# Side-chain swaps in a minibinder against hypoxanthine phosphoribosyltransferase

The target, hypoxanthine phosphoribosyltransferase from Desulfobacterales: MVKVLITEKQIKKRVSELAETIARECISGHLHAIFVLKGAFIFCADLLRALSKNDVDVTVDYTIAKSYVGTESSGEVKFSMNVDVGGKEVLLVEDIIDTGRTIKRLKEELMKQDANSIKVACLLDKPSRREVDMKADYVGFEIPDKFVVGYGLDCDEKYRHFPCVKIIE

The starting 70-residue binder: GEAFVRANRAEYEAYTAALARGDKAGGERVLRKFSFSELELLLEYLQDNALTTQDHENIIFLNDYMEANQ

The predicted pose of the binder on its target:
């Protein structure tokens, strides 16, 4: 019933590769990472630790993306954040991008705050689920339209602690 | 897994090519040539080298085959 799709070993290897690419492409030498709670917390932690092995300075903040109360099906997303992004190279860190609506809205909100650049990293990408014109700049793994858990991803708050990505059927 | 695929490169390539074109029967024909323990070695290799949607679909198909044929 629960089957491993992406192993802990492969995640570790890929996160290291992403960190190298991200650090190499950081123009200012300073990256402001913003991760989206809750799902991205494990990916972001490992990505930050991998970035520490590269020639880049990193500052960290978080945000929480929630549907607006009473309008959950409207596609409206409310962000809870206290971040100053003006003049910074911003890296948005997500666990998974499927429809793209959440990350597109977050980019739009941060663009209003004069960020120098905004790029998106995700561990998992489900392009078949895409509903908006949105593409991540750094993708760990591209996966088919399957429900997945582990490595921060949940089903009813369960399974986030699994060290791998598993399919739930 | 790497040594297994190296020894069975033609079968591995036939498997991945069949699935890339949607030929599920062709993919199954390749898998039927191997024991369950050999299929576990193939699975290990596929998991260690997957990045794309198709790579992950190849893993899913093998898992479904192994479950159905235990």
């Amino acid at each position: 019933m629960v089957k491993v799709l992406i192993t802990e070993k492969q995640i570790k290897k890929r996160v290291s590769e992403l960190a190298e690419t991200i650090a190499r492409e950081c123009i200012s030498g300073h990256l402001h990472a913003i991760f989206v709670l809750k799902g991205a917390f494990i990916f972001c932690a490992d990505l930050l630790r991998a970035l520490s092995k590269n020639d880049v300075d990193v500052t960290v903040d978080y945000t929480i993306a929630k549907s607006y109360v009473g309008t959950e099906s409207s596609g409206e997303v409310k962000f809870s954040m206290n971040v100053d992004v003006g003049g910074k190279e911003v890296l948005l860190v997500e666990d998974i991008i499927d429809t793209g609506r959440t990350i597109k809205r977050l980019k739009e909100e941060l663009m209003k705050q004069d960020a120098n650049s905004i790029k998106v990293a995700c561990l998992l990408d489900k392009p078949s689920r895409r509903e908006v014109d949105m593409k991540a700049d750094y993708v760990g793994f591209e996966i088919p339209d399957k429900f997945v858990v582990g490595y921060g991803l949940d089903c009813d708050e369960k399974y986030r602690h699994f060290p791998c990505v598993k399919i739930i059927e | 897994g790497e040594a297994f695929v190296r020894a069975n490169r033609a079968e591995y390539e036939a498997y991945t090519a069949a699935l890339a074109r949607g030929d599920k029967a062709g993919g199954e024909r390749v898998l039927r040539k191997f024991s369950f323990s050999e299929l576990e070695l193939l699975l290990e290799y596929l998991q260690d080298n997957a990045l794309t949607t198709q790579d992950h679909e190849n893993i899913i198909f093998l898992n479904d085959y192994m479950e159905a044929n235990q």

The site spans the target's opening strand around L5, the helix carrying K9, Q10 and R14, and a loop from G140 to K146, with I167 nearby. The binder meets it with its fourth and fifth helices and the loop between them. All structures and binding changes here come from computation, not from experiments. Each variant is compared with the incumbent, the best design so far, which at first is the starting one.

## Q47→S + H56→W

Binder Q47 rests against target T7, while binder H56 nestles among target L5, F141, I143 and P144 and hydrogen-bonds to the E142 backbone. What happens if the first shrinks and the second grows?

Computed binding drops steeply, and the variant cannot be placed reliably. Tryptophan may not fit histidine's niche, though serine could share the blame.

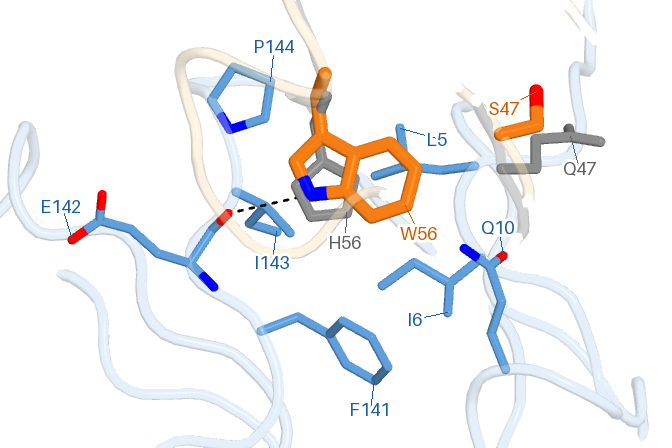
Q47→S and H56→W near target L5, Q10 and F141 to P144, with old side chains gray, new ones orange and target residues blue. The close-ups each come from a single predicted structure, whose polar contacts are dashed; the discussion ignores those that don't recur across predictions.

## L51→F + I60→Y

Binder L51 lies against target R14 and F141, its backbone bonded to that of E142. Binder I60 touches target L5, K146 and I167. How do aromatic rings fare here?

This is a far poorer predicted binder, with no dependable placement. Either ring might crowd its neighbors.

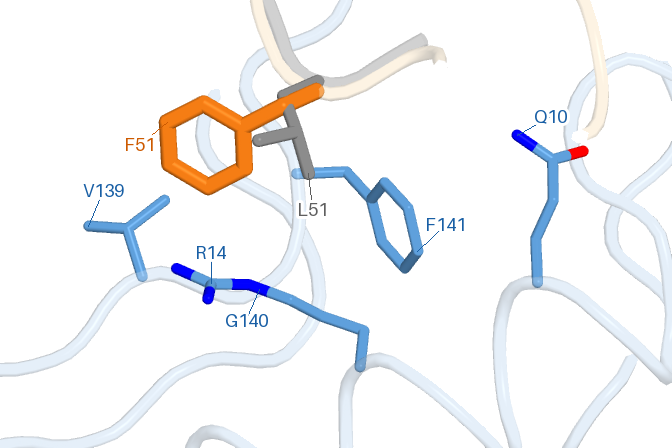
L51→F beside target Q10, R14 and F141.

## D48→S + I60→L

Binder D48 forms a salt bridge with target K9 and a backbone hydrogen bond to Q10. What follows from removing its charge while reshaping I60, the neighbor of target L5, K146 and I167?

Computed binding goes down. S48 makes a backbone hydrogen bond to target K13 instead, and L60 keeps L5 and I167 but loses K146. Both the missing charge pair and the reduced packing plausibly matter.

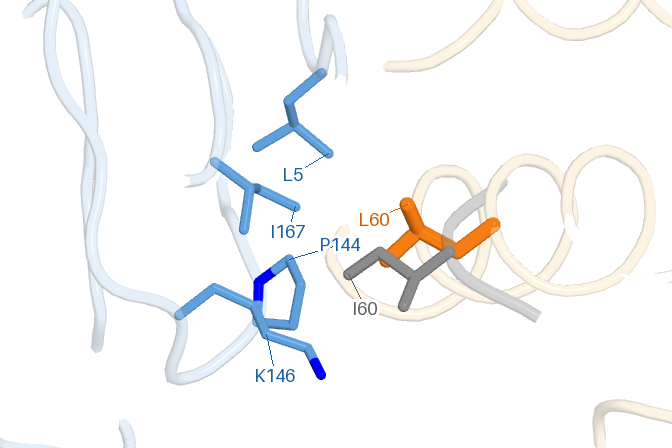
I60→L among target L5, P144, K146 and I167.

## Q47→L + L51→K

Suppose Q47, beside target T7, turns hydrophobic, and L51, against target R14 and F141, turns positive. Which way does the prediction move?

The variant is a poorer predicted binder. L47 adds contact with target V4, but K51 loses F141 and brings its charge close to R14. Binder T53 also loses a backbone hydrogen bond to target E142. Repulsion and lost packing probably outweigh the gain.

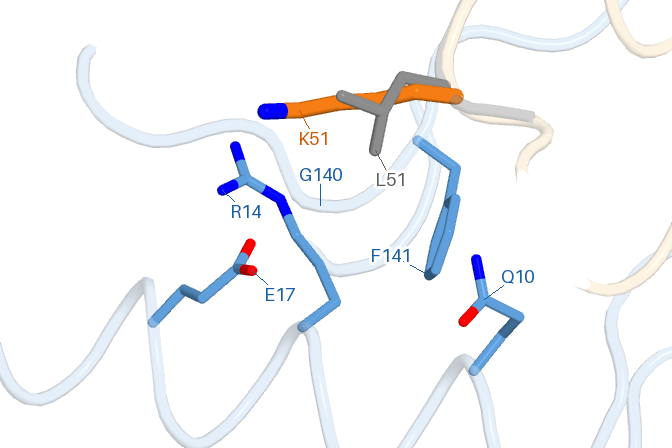
L51→K near target R14, E17 and F141.

## Q47→W + I60→M

What about tryptophan for Q47, next to target T7, and flexible methionine for I60, against target L5, K146 and I167?

Computed binding falls sharply, leaving the binder's position uncertain. Excess bulk at 47 or the loss of isoleucine's shape could be responsible.

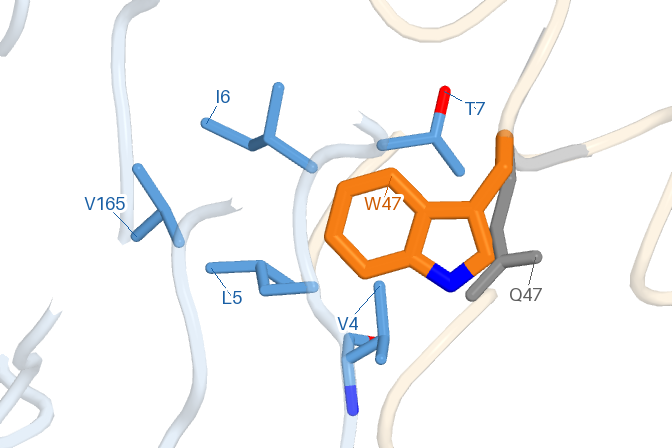
Q47→W near target V4, L5 and T7, with the variant overlaid on the incumbent's pose.

## T53→D + E57→V

Binder T53 hydrogen-bonds to target E142 through backbone and side chain, and touches E142, I143 and P144. Binder E57 leans on P144. What if 53 gains an acid and 57 loses one?

The result is a much poorer predicted binder, with no trustworthy arrangement. An aspartate beside E142 may be repelled, although valine's part is not separated out.

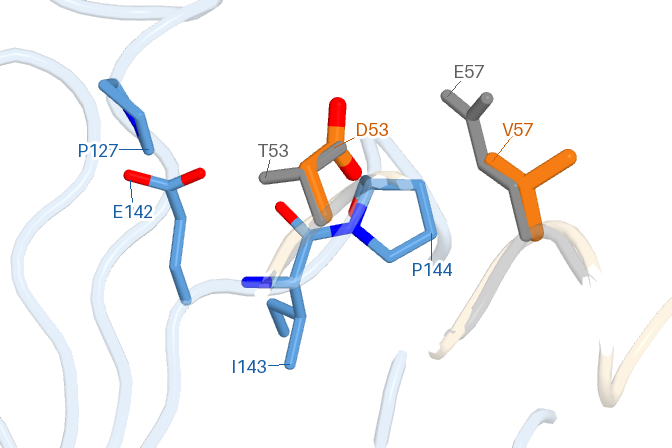
T53→D and E57→V by target E142, I143 and P144.

## Q47→H + L51→Y

Q47 touches only target T7, and L51 covers target R14 and F141. How do polar rings suit these places?

Computed binding goes up, and this variant becomes the incumbent. H47 keeps T7 and adds hydrogen bonds to the target's V4 backbone and, through its own backbone, to Q10. Y51 preserves leucine's contacts. The new bonds may help, as may a flat ring against arginine and phenylalanine. With a ring accepted at 51, I60→Y looks the likelier problem in the earlier aromatic pair.

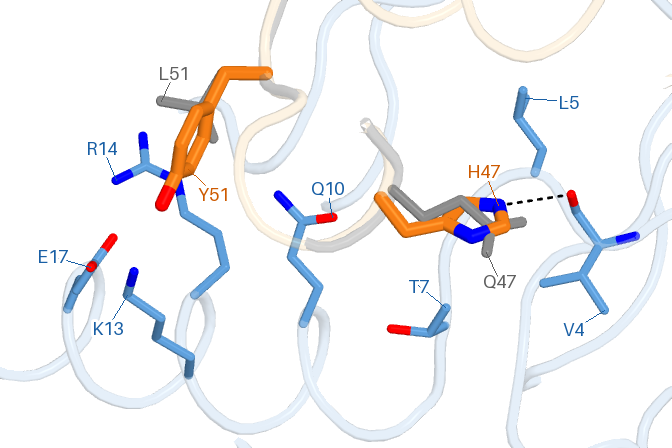
Q47→H and L51→Y near target V4, T7, Q10 and R14.

## A50→M + T53→I

Binder A50 makes a backbone hydrogen bond to target Q10, and T53 still hydrogen-bonds to target E142. What do larger hydrophobic side chains do here?

They give a far poorer predicted binder that cannot be positioned with confidence. Isoleucine lacks threonine's hydroxyl, and methionine may crowd the loop.

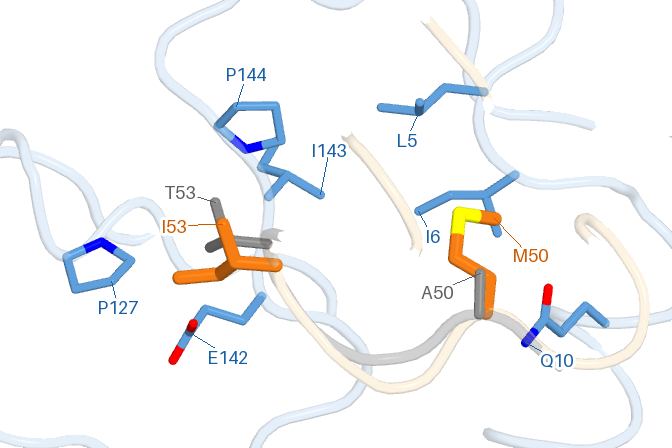
A50→M and T53→I near target Q10, E142 and P144, with the variant overlaid on the incumbent's pose.

## D48→L + E57→D

D48 pairs with target K9, and E57 touches target P144. What comes of making one greasy and shortening the other?

Computed binding goes down a long way. L48 still touches K9 and D57 still touches P144, but the salt bridge is gone. That loss is the likeliest cause, echoing the variant with D48→S.

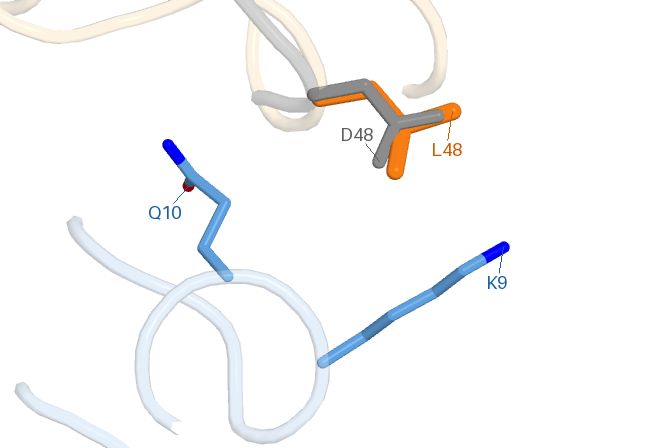
D48→L beside target K9 and Q10.

## H56→V + I60→V

H56 and I60 share target L5, with H56 also reaching the F141 to P144 stretch and I60 reaching K146 and I167. How does valine serve at both?

Predicted binding is much weaker, and no credible pose emerges. Smaller side chains probably leave gaps, and valine cannot replace histidine's hydrogen bond to the target's E142 backbone.

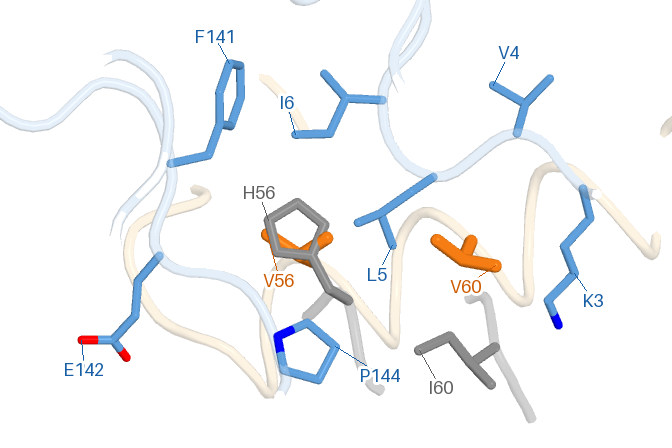
H56→V and I60→V near target L5, F141, E142 and P144.

## H56→V + E57→L

Now I60 stays, and valine at 56 is paired with leucine for E57. Both old residues touch target P144. What does this pairing do?

Again the variant is a far poorer predicted binder without a reliable placement. The shared swap, H56→V, is the natural suspect, though it is never tried alone.

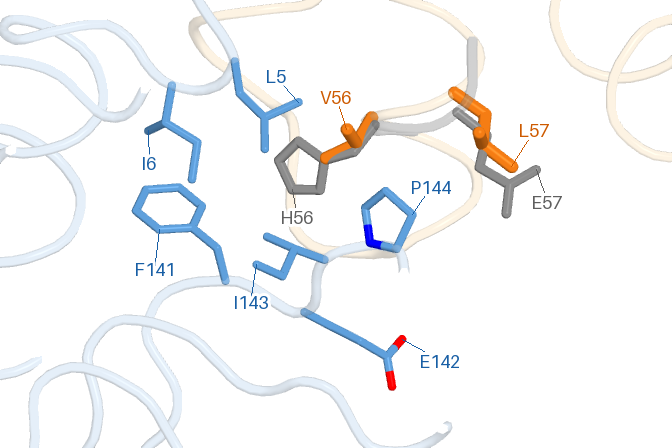
H56→V and E57→L beside target L5 and F141 to P144.

## A50→I + N63→S

A50 bonds to target Q10 through its backbone, and binder N63 touches target K3. What if the alanine grows and the asparagine shrinks?

Computed binding plunges, and the pose is uncertain. As with methionine, position 50 may lack room, but serine could also give up the K3 contact.

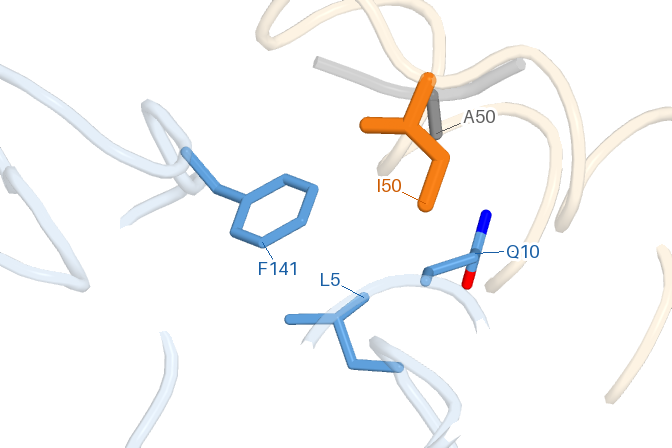
A50→I near target L5, Q10 and F141.

## Y51→R + T53→E

Y51 lies on target R14 and F141, and T53 hydrogen-bonds to target E142. How do charged replacements compare?

This variant is a poorer predicted binder. R51 gains a salt bridge with target E17, and binder D48 regains a backbone hydrogen bond to Q10. However, R51 loses F141 and sits near positive R14, as lysine did. E53 keeps the backbone pairing with E142 but loses the side-chain hydrogen bond. These costs seem to dominate.

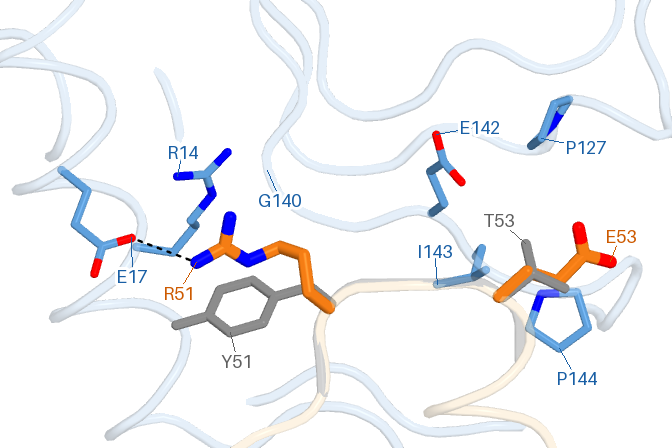
Y51→R and T53→E near target R14, E17 and E142.

## E57→V + N63→Q

E57 touches target P144, and N63 touches target K3. What is the effect of valine at the first and a longer amide at the second?

The variant is a better predicted binder and takes over as incumbent. V57 keeps P144, while Q63 keeps K3 and adds a hydrogen bond to the target's V4 backbone. Glutamine's reach and valine's nonpolar match to proline may both contribute. Valine's acceptance here also points toward T53→D as the trouble in their earlier pairing.

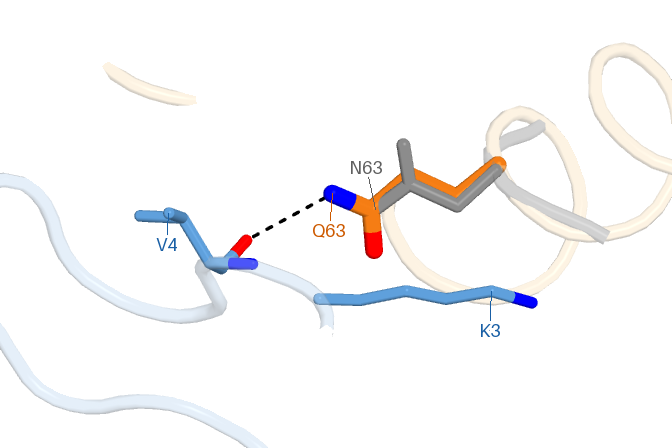
N63→Q beside target K3 and V4.

## H47→T + H56→N

H47 touches target V4 and T7 and bonds to the V4 backbone. H56 bonds to the target's E142 backbone amid L5, F141, I143 and P144. What do smaller polar residues make of these jobs?

Computed binding is far lower, with no convincing placement. Both can form hydrogen bonds, but they probably lack histidine's reach or packing surface.

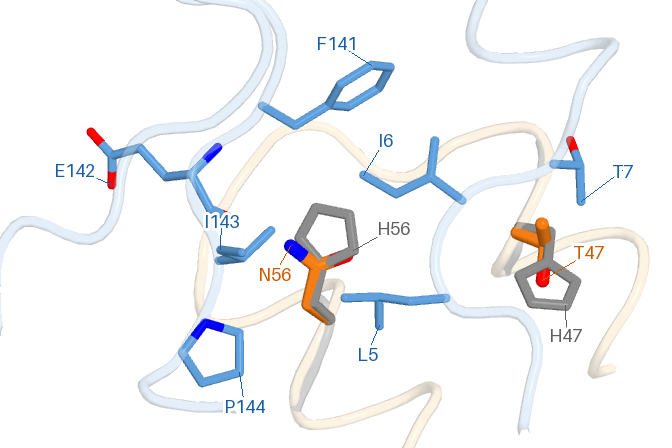
H47→T and H56→N near target L5, T7 and F141 to P144, with the variant overlaid on the incumbent's pose.

## T52→K + D55→E

Binder T52 only grazes target E142, and binder D55 has no lasting contact with the target. What happens when both lengthen and 52 becomes positive?

Computed binding goes up, making this the incumbent. K52 still just brushes E142 and E55 makes no regular contact, so the contacts do not explain the gain.

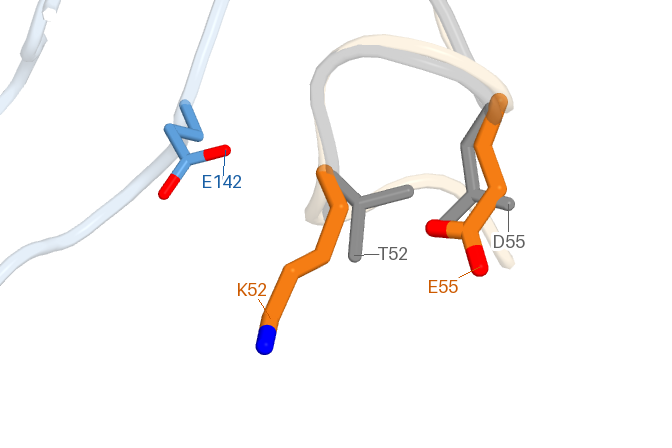
T52→K and D55→E near target E142.

## What this target wants

The best design carries Q47→H + L51→Y + T52→K + D55→E + E57→V + N63→Q. It is a far better predicted binder than the starting design, with a confidently modelled interface.

Its sequence: GEAFVRANRAEYEAYTAALARGDKAGGERVLRKFSFSELELLLEYLHDNAYKTQEHVNIIFLQDYMEANQ

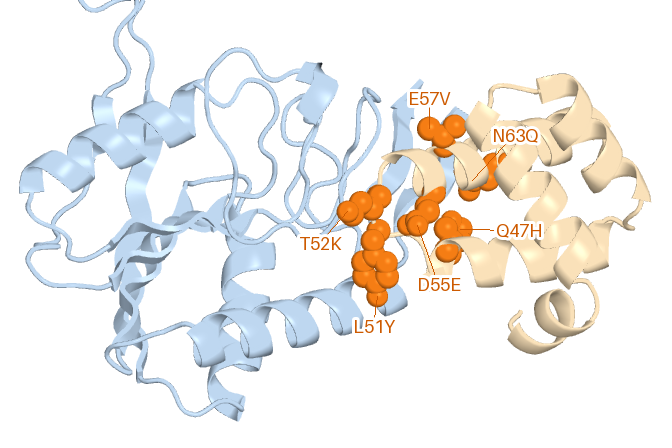
The final complex, with the target pale blue, the binder pale orange and the changed side chains as orange spheres.

Because the swaps come in pairs, preferences at single positions are inferences. At the center, the predictions favor binder H56, whose ring both packs and hydrogen-bonds, and I60 against target L5, K146 and I167. They also favor the small hydroxyl side chain of binder T53 at target E142. Every variant that replaces one of these loses computed binding.

Along the target's helix, the predictions favor an acid at binder 48 for K9 and a small residue at 50 near Q10. At 51 they favor an uncharged side chain covering R14 and F141, and the final tyrosine also hydrogen-bonds to target E17.

Along the opening strand, binder H47 and Q63 supply polar groups that reach the target's V4 backbone, while binder D64 and E67 form salt bridges with target K3. Nonpolar binder V57 sits against target P144, and K52 and E55 are kept without a clear structural reason.

The predictions argue against positive charge at binder 51, acids or isoleucine at 53, bulk at 50, loss of the charge at 48, and changes of size or shape at 56 and 60.